# Side-chain substitutions in a minibinder against RidA

The target is the enamine deaminase RidA from Cuniculiplasma.

Target sequence: MEKKSVIVEELGRAGPYSHSVIVNSMVFLSGQLGVKKDADNSFEQQFRRAASNVEKILAHSNSSMKSVVRVVVYMKKQEDFELMNKMFKEVFSVATPARTTVVCSLPNDEALVELEVTAVTE

Starting binder sequence: MLVAKFFEAAYEFRRLIRRHKDDPEKREKLIELAEKKLEAMKEKASESQKEFLEDALEDFLEIVRQ

This is the structural model for those sequences.
Amino acid sequence: MEKKSVIVEELGRAGPYSHSVIVNSMVFLSGQLGVKKDADNSFEQQFRRAASNVEKILAHSNSSMKSVVRVVVYMKKQEDFELMNKMFKEVFSVATPARTTVVCSLPNDEALVELEVTAVTE
Amino acid sequence: MLVAKFFEAAYEFRRLIRRHKDDPEKREKLIELAEKKLEAMKEKASESQKEFLEDALEDFLEIVRQ
């Protein structure tokens, strides 16, 4: 069984974790937020930034957005569900992954969404 | 959707470029074609989507040029 930890230096980290771990053909990403200091932190912008982080981690993990198989969406406010579906279709419809959606508190007071992504290698 | 089409095209180009790793001249032409097509898709995107696709294009080029 092969295991490789991936750290993408330009993304930074808020703790002692890898951006992804590759085990054989499976890629497990750490949860990604999209909060940005001094920027538009609307739900749409946070979702796109979280997705951009996901894309970059996948690119460094011998994977891509096309190869995403599961996404867990953690979102702060139930009323964002329709907008979440719109953004999800925009970003993830290339792969049509399995999905779980959860409304919960997030580890950053400004965070509206967090993406937990699982993919396969290419 | 334009974003989905971008990632589909990027995936197909990445696979095609990999298949020709032993033919440097054809590989280079495919990278140039891919860059032109993906850039054109990005330029048609809304302003809110362009930054995302620009980052994705940079990542694509970094990977295929290794």

All structures and effects described here are computed predictions, and none has been measured.

## M1N/A34G

Binder M1, in the N-terminal loop, rests against target K89 and E90, while A34 in helix 2 has no lasting target contact. With M1N/A34G, the predicted association with the target improves, and this mutant becomes the current lead.

N1 hydrogen-bonds to target S93 and the backbone of K89 and E90, so a small amide plausibly suits this helix end. G34 makes no contact but could act indirectly. Binder E62 gains a hydrogen bond to target H60, and binder R18 loses one to target N62.

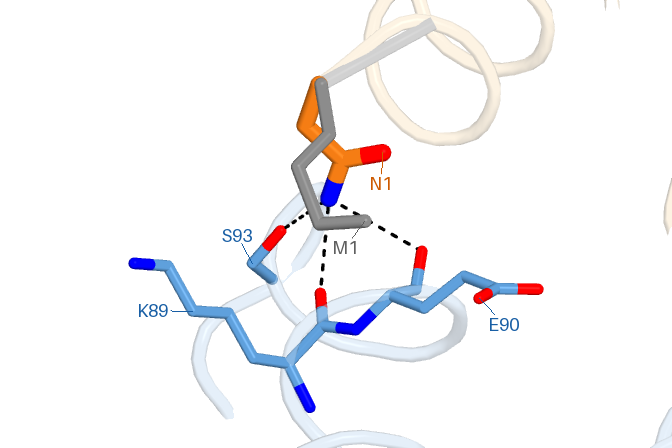
M1N beside target K89, E90 and S93, with the old side chain gray, the new one orange and target residues blue. Dashes in these pictures mark polar contacts in a single prediction; the text follows the consensus of the predictions, so the two can differ.

## K42I/D59S

Binder K42 in helix 2 lies outside the interface. D59 in helix 3 forms a salt bridge with target K56 but sits near the acidic target residues E10 and E55. The mutant's predicted affinity is higher than that of the current lead, and both substitutions are kept.

S59 hydrogen-bonds to target E55, and I42 stays clear of the target. Relief of charge repulsion may outweigh the lost salt bridge.

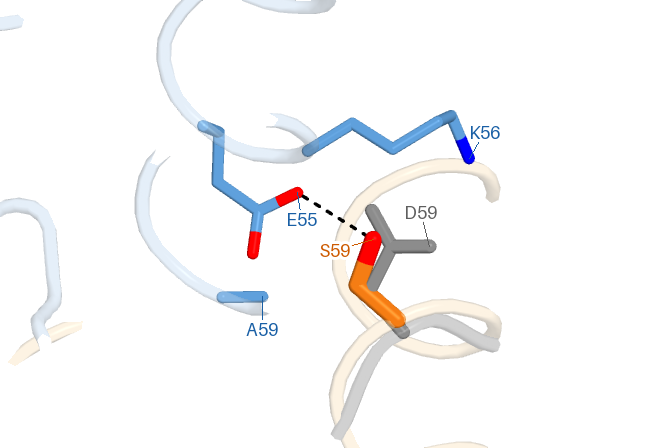
D59S with target E55, K56 and A59.

## R18H/A56R

Binder R18 in helix 1 grazes target E122, and A56 in helix 3 lies against target E55. Once R18H/A56R is made, the modelled interaction is severely undermined.

H18 has no steady contact. R56 forms a salt bridge with target E55 but approaches the positive target K56. Binder F52 loses target A51 and V91, and binder Q49 loses its packing against target E90, suggesting that the bulky arginine displaces helix 3.

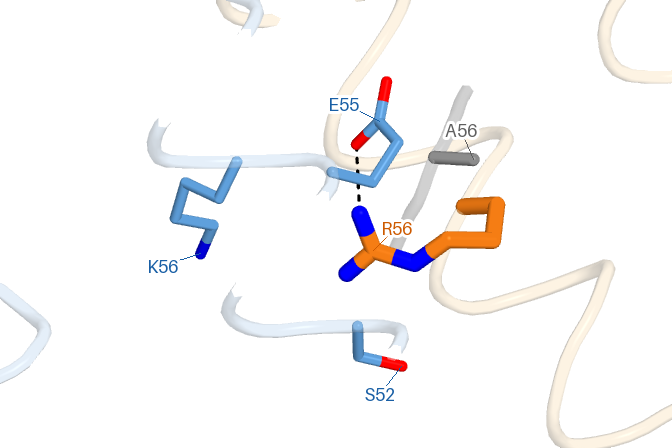
A56R with target S52, E55 and K56.

## A4V/E62A

Binder A4 in helix 1 touches target V94. E62 in helix 3 hydrogen-bonds to target H60, although it lies near the like-charged target E10. With these substitutions, the predicted association deteriorates.

V4 contacts target S93 as well as V94, while A62 reaches nothing. The salt bridges from binder E8 and R14 to target K66 and E122 disappear. The branched valine may shift helix 1, and losing the bond to H60 may add to the cost.

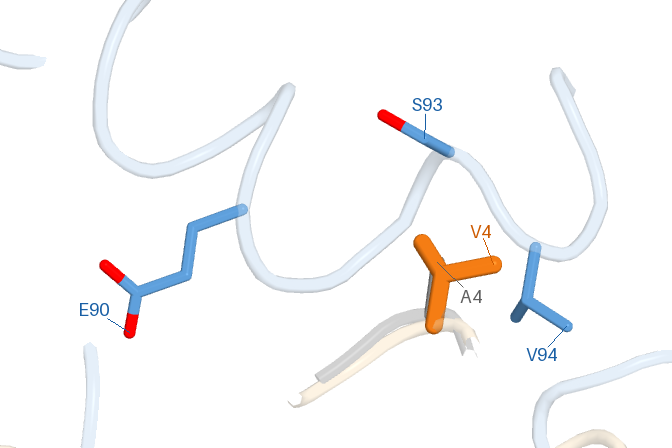
A4V with target E90, S93 and V94.

## Y11G/S59M

Binder Y11 in helix 1 lies against target K66 and E122, and S59 hydrogen-bonds to target E55. This mutant's predicted affinity is far lower than the current lead's.

No reliable bound arrangement emerges, so new contacts cannot be assigned. Glycine removes the ring and tends to destabilize helices, while methionine cannot replace the serine hydroxyl. Either could be responsible.

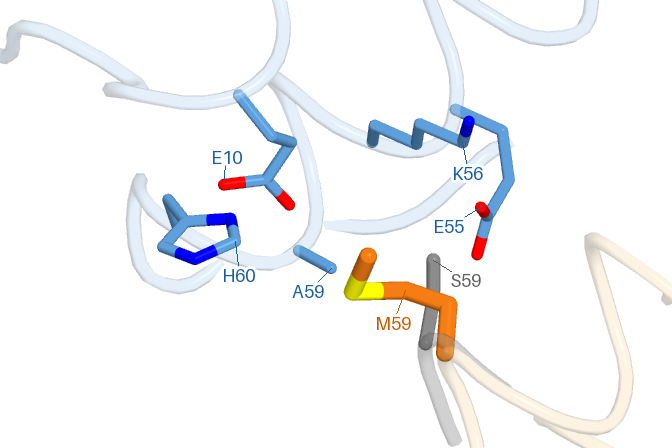
S59M with target E10, E55, K56, A59 and H60.

## V3N/S59H

Binder V3 in helix 1 packs against target E90, and S59 bonds to target E55. Once both are replaced, the computed interaction is greatly weakened.

N3 hydrogen-bonds to the backbone of target E90, while binder N1 loses its own bond there. H59 keeps the bond to target E55 and also presses against target K56, but the salt bridge from binder E8 to target K66 is lost. The new side chains may make their contacts at the expense of the overall fit.

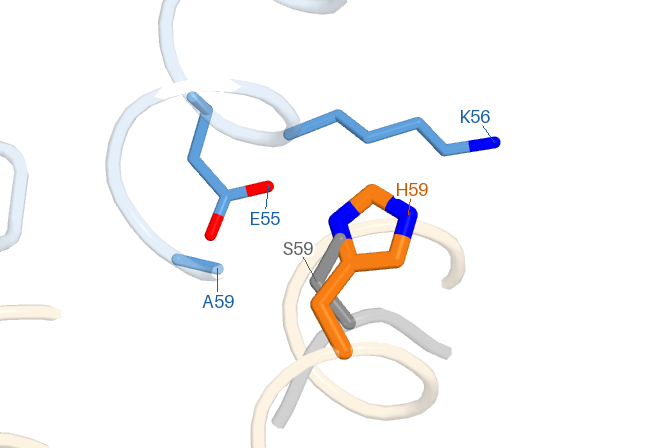
S59H with target E55, K56 and A59.

## V3K/R14H

Binder V3 contacts target E90. R14 in helix 1 forms a salt bridge with target E122 and hydrogen-bonds to the backbone of target S63. With V3K/R14H, the predicted association deteriorates sharply.

The binder's placement becomes uncertain. Lysine might be expected to pair with target E90, but any such benefit is insufficient. Histidine, shorter than arginine and mostly neutral, probably cannot take over at position 14.

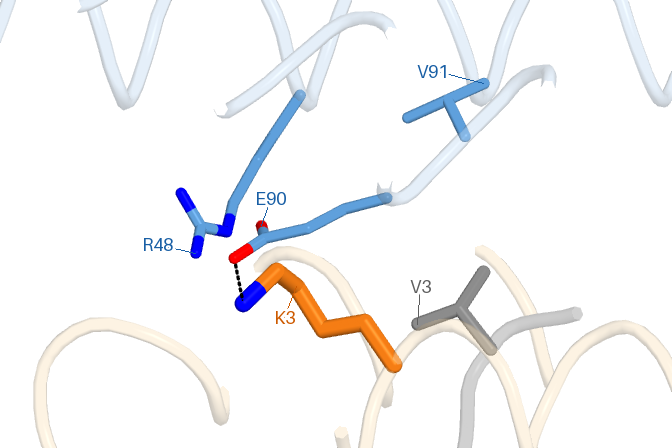
V3K with target R48, E90 and V91.

## S48E/F52M

In binder helix 3, S48 brushes target Q45 and R48, and F52 packs against target R48, A51, S52 and V91. The mutant's predicted affinity is higher, and it becomes the current lead.

E48 remains in only light contact, though its charge could complement target R48. M52 keeps the phenylalanine's partners except A51. Binder E51 gains a salt bridge with target K36 and binder N1 packs against target E90, while binder F7 leaves target E55. Flexible methionine may let the binder settle more comfortably.

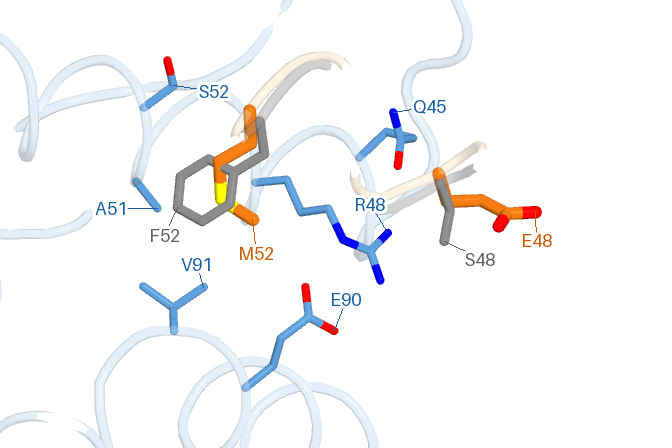
S48E/F52M with target Q45, R48, A51, S52, E90 and V91.

## N1M/M52F

Binder N1 bonds to target K89, E90 and S93, and M52 lies against target R48, S52 and V91. Once both revert to their starting residues, the modelled interaction is weakened.

M1 makes no stable contact. F52 regains target A51 and binder F7 regains target E55, but the salt bridge from binder E51 to target K36 disappears. The result supports N1 and M52 as a pair, without separating their contributions.

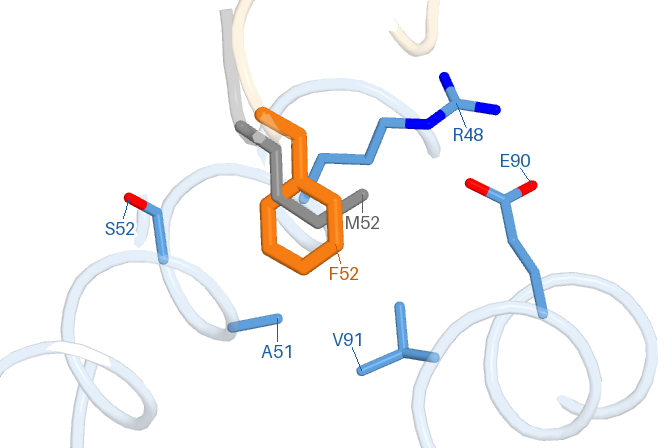
M52F with target R48, A51, S52, E90 and V91.

## S59N/E62I

Binder S59 and E62 hydrogen-bond to target E55 and H60, respectively. With S59N/E62I, the predicted association worsens.

N59 preserves the bond to E55 and adds contact with target K56, whereas I62 touches nothing consistently. Losing the bond to H60 is a plausible cause, as with E62A, although asparagine may also fit less well than serine.

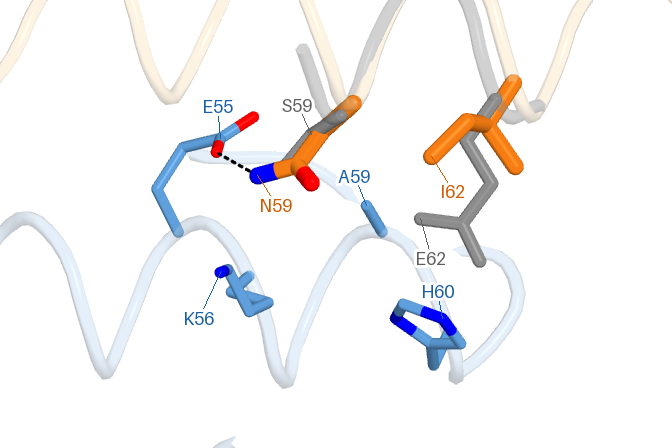
S59N/E62I with target E55, K56, A59 and H60.

## Q49D/E62R

Binder Q49 in helix 3 packs against target E90 and hydrogen-bonds to it, while E62 bonds to target H60. The mutant's predicted affinity is much lower than the current lead's.

There is no dependable model of the complex. Aspartate would put a negative charge beside target E90, and arginine would probably give up the bond to H60.

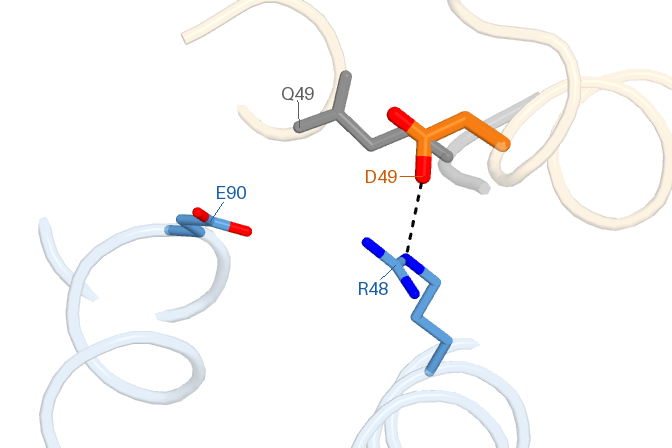
Q49D with target R48 and E90.

## E8T/E62K

Binder E8 in helix 1 forms a salt bridge with target K66, and E62 sits near target E10 and H60. Once E8T/E62K is made, the computed interaction is undermined.

T8 only skims target V94. K62 trades the bond to H60 for a salt bridge with target E10, and binder D55 gains another with target K56. These new charge pairs apparently fail to repay the lost contacts, which also include binder N1's packing against target E90.

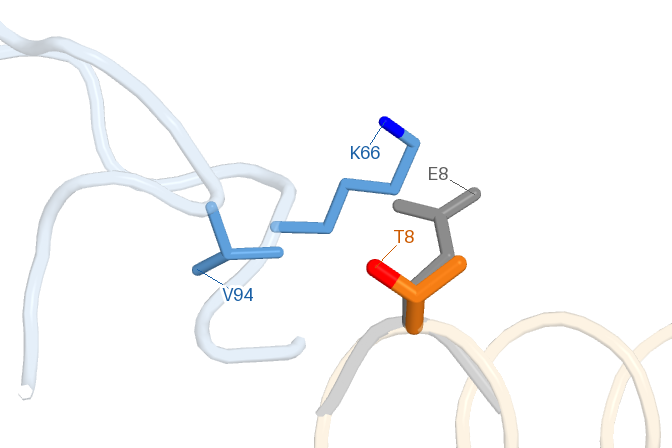
E8T with target K66 and V94.

## N1K/R14N

Binder N1 bonds to target K89, E90 and S93, while R14 now only grazes target S63 and S64. With N1K/R14N, the predicted association deteriorates greatly.

No well-defined binding position is found. Lysine lacks the compact amide of N1 and would bring positive charge near target K89. The sparse contacts of R14 do not explain any part it plays.

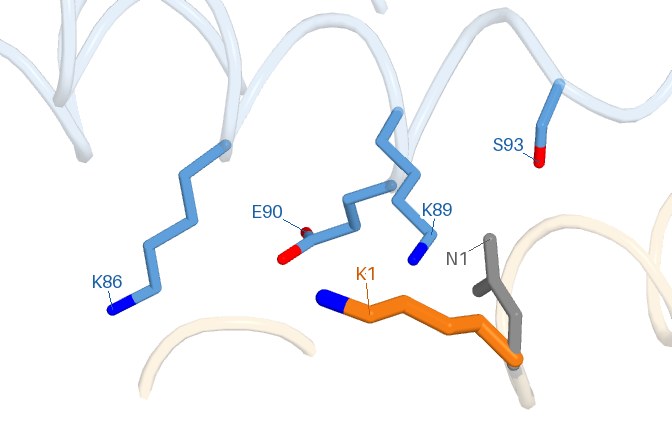
N1K, superimposed on the current lead's pose, with target K86, K89, E90 and S93.

## Q49S/I63D

Binder Q49 bonds to and packs against target E90, and I63 in helix 3 covers target A59. The mutant's predicted affinity is lower than the current lead's.

S49 keeps the hydrogen bond without the packing, and D63 scarcely reaches target A59. Binder E62 loses its bond to target H60, although binder R18 gains a salt bridge with target E122. Reduced packing at both ends of helix 3 is a likely cause.

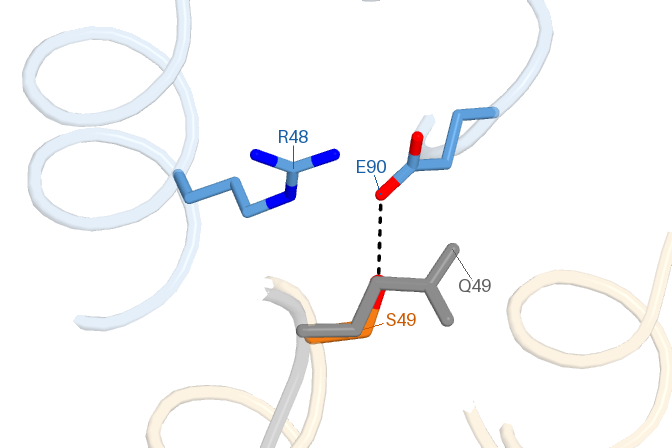
Q49S with target R48 and E90.

## Y11L/R14H

Binder Y11 rests against target K66 and E122, and R14 lightly touches target S63 and S64. Once Y11L/R14H is made, the modelled interaction is severely weakened.

The complex cannot be modelled with confidence. Leucine may be a poor replacement for a broad ring lying against charged side chains. However, all three mutants lacking R14 give similarly uncertain complexes, so the arginine may matter more than its contacts suggest.

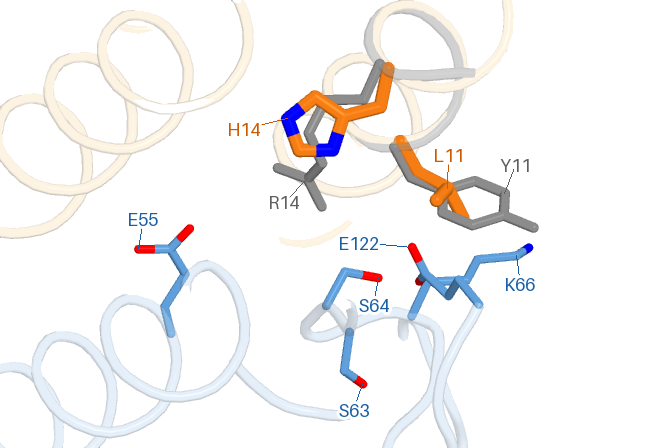
Y11L/R14H, superimposed on the current lead's pose, with target E55, S63, S64, K66 and E122.

## F7R/M52E

Binder F7 in helix 1 packs against target M65 and V94, and M52 against target R48, S52 and V91. With F7R/M52E, the predicted association is far poorer.

The binder has no convincing placement. Both substitutions put charges against partly nonpolar surfaces, where shedding water is probably too costly.

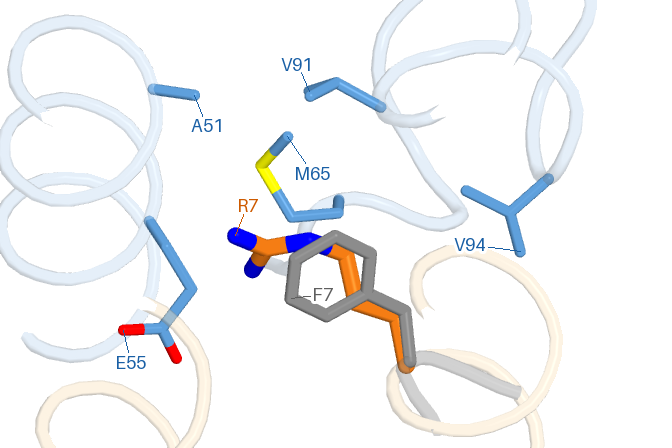
F7R, superimposed on the current lead's pose, with target A51, E55, M65, V91 and V94.

## F7W/S59E

Binder F7 contacts target M65 and V94, and S59 bonds to target E55. The mutant's predicted affinity is far below the current lead's.

W7 retains both contacts, adds target E55 and hydrogen-bonds to the backbone of target V91. E59 touches target K56 and bonds to target H60, which binder E62 releases. It also returns a negative charge to the vicinity of target E10. That repulsion may explain the decline, though tryptophan's bulk could contribute.

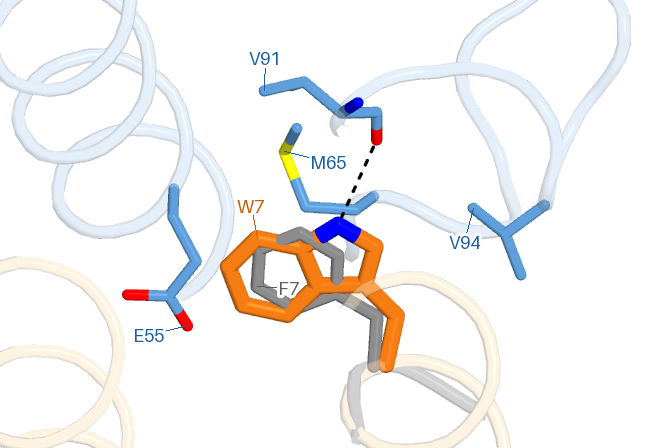
F7W with target E55, M65, V91 and V94.

## What the target favors

The best design carries M1N/A34G/K42I/S48E/F52M/D59S. Its interface is modelled with confidence, and it is predicted to bind far better than the starting binder.

Final binder sequence: NLVAKFFEAAYEFRRLIRRHKDDPEKREKLIELGEKKLEAMIEKASEEQKEMLEDALESFLEIVRQ

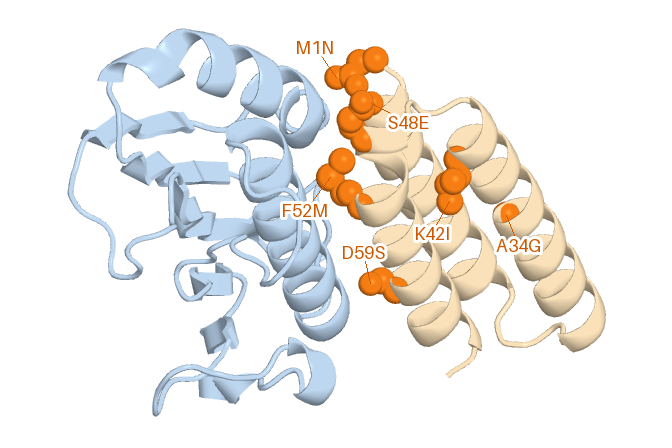
The final complex, with the target pale blue, the binder pale orange and side chains that differ from the start as orange spheres.

Because the substitutions come in pairs, each positional preference is an inference. The predictions favor a nonpolar center, with binder F7 against target M65 and V94, M52 against target V91, and small alanines at positions 4 and 56. Binder V3, Y11 and I63 extend the packing to target E90, K66 and A59, respectively.

Around this center, they favor a short amide at binder position 1 for target K89, E90 and S93, glutamine at 49 for target E90, and a small neutral hydroxyl at 59 for target E55. Binder glutamates 8, 51 and 62 pair with target K66, K36 and H60, respectively, and R14 appears worth keeping.

The predictions disfavor charges at binder positions 7 and 52, bulk at 56, larger or acidic residues at 59, and acids at 49 and 63. Several mutants gain a salt bridge or hydrogen bond yet fare worse, so each new contact must be weighed against those it displaces.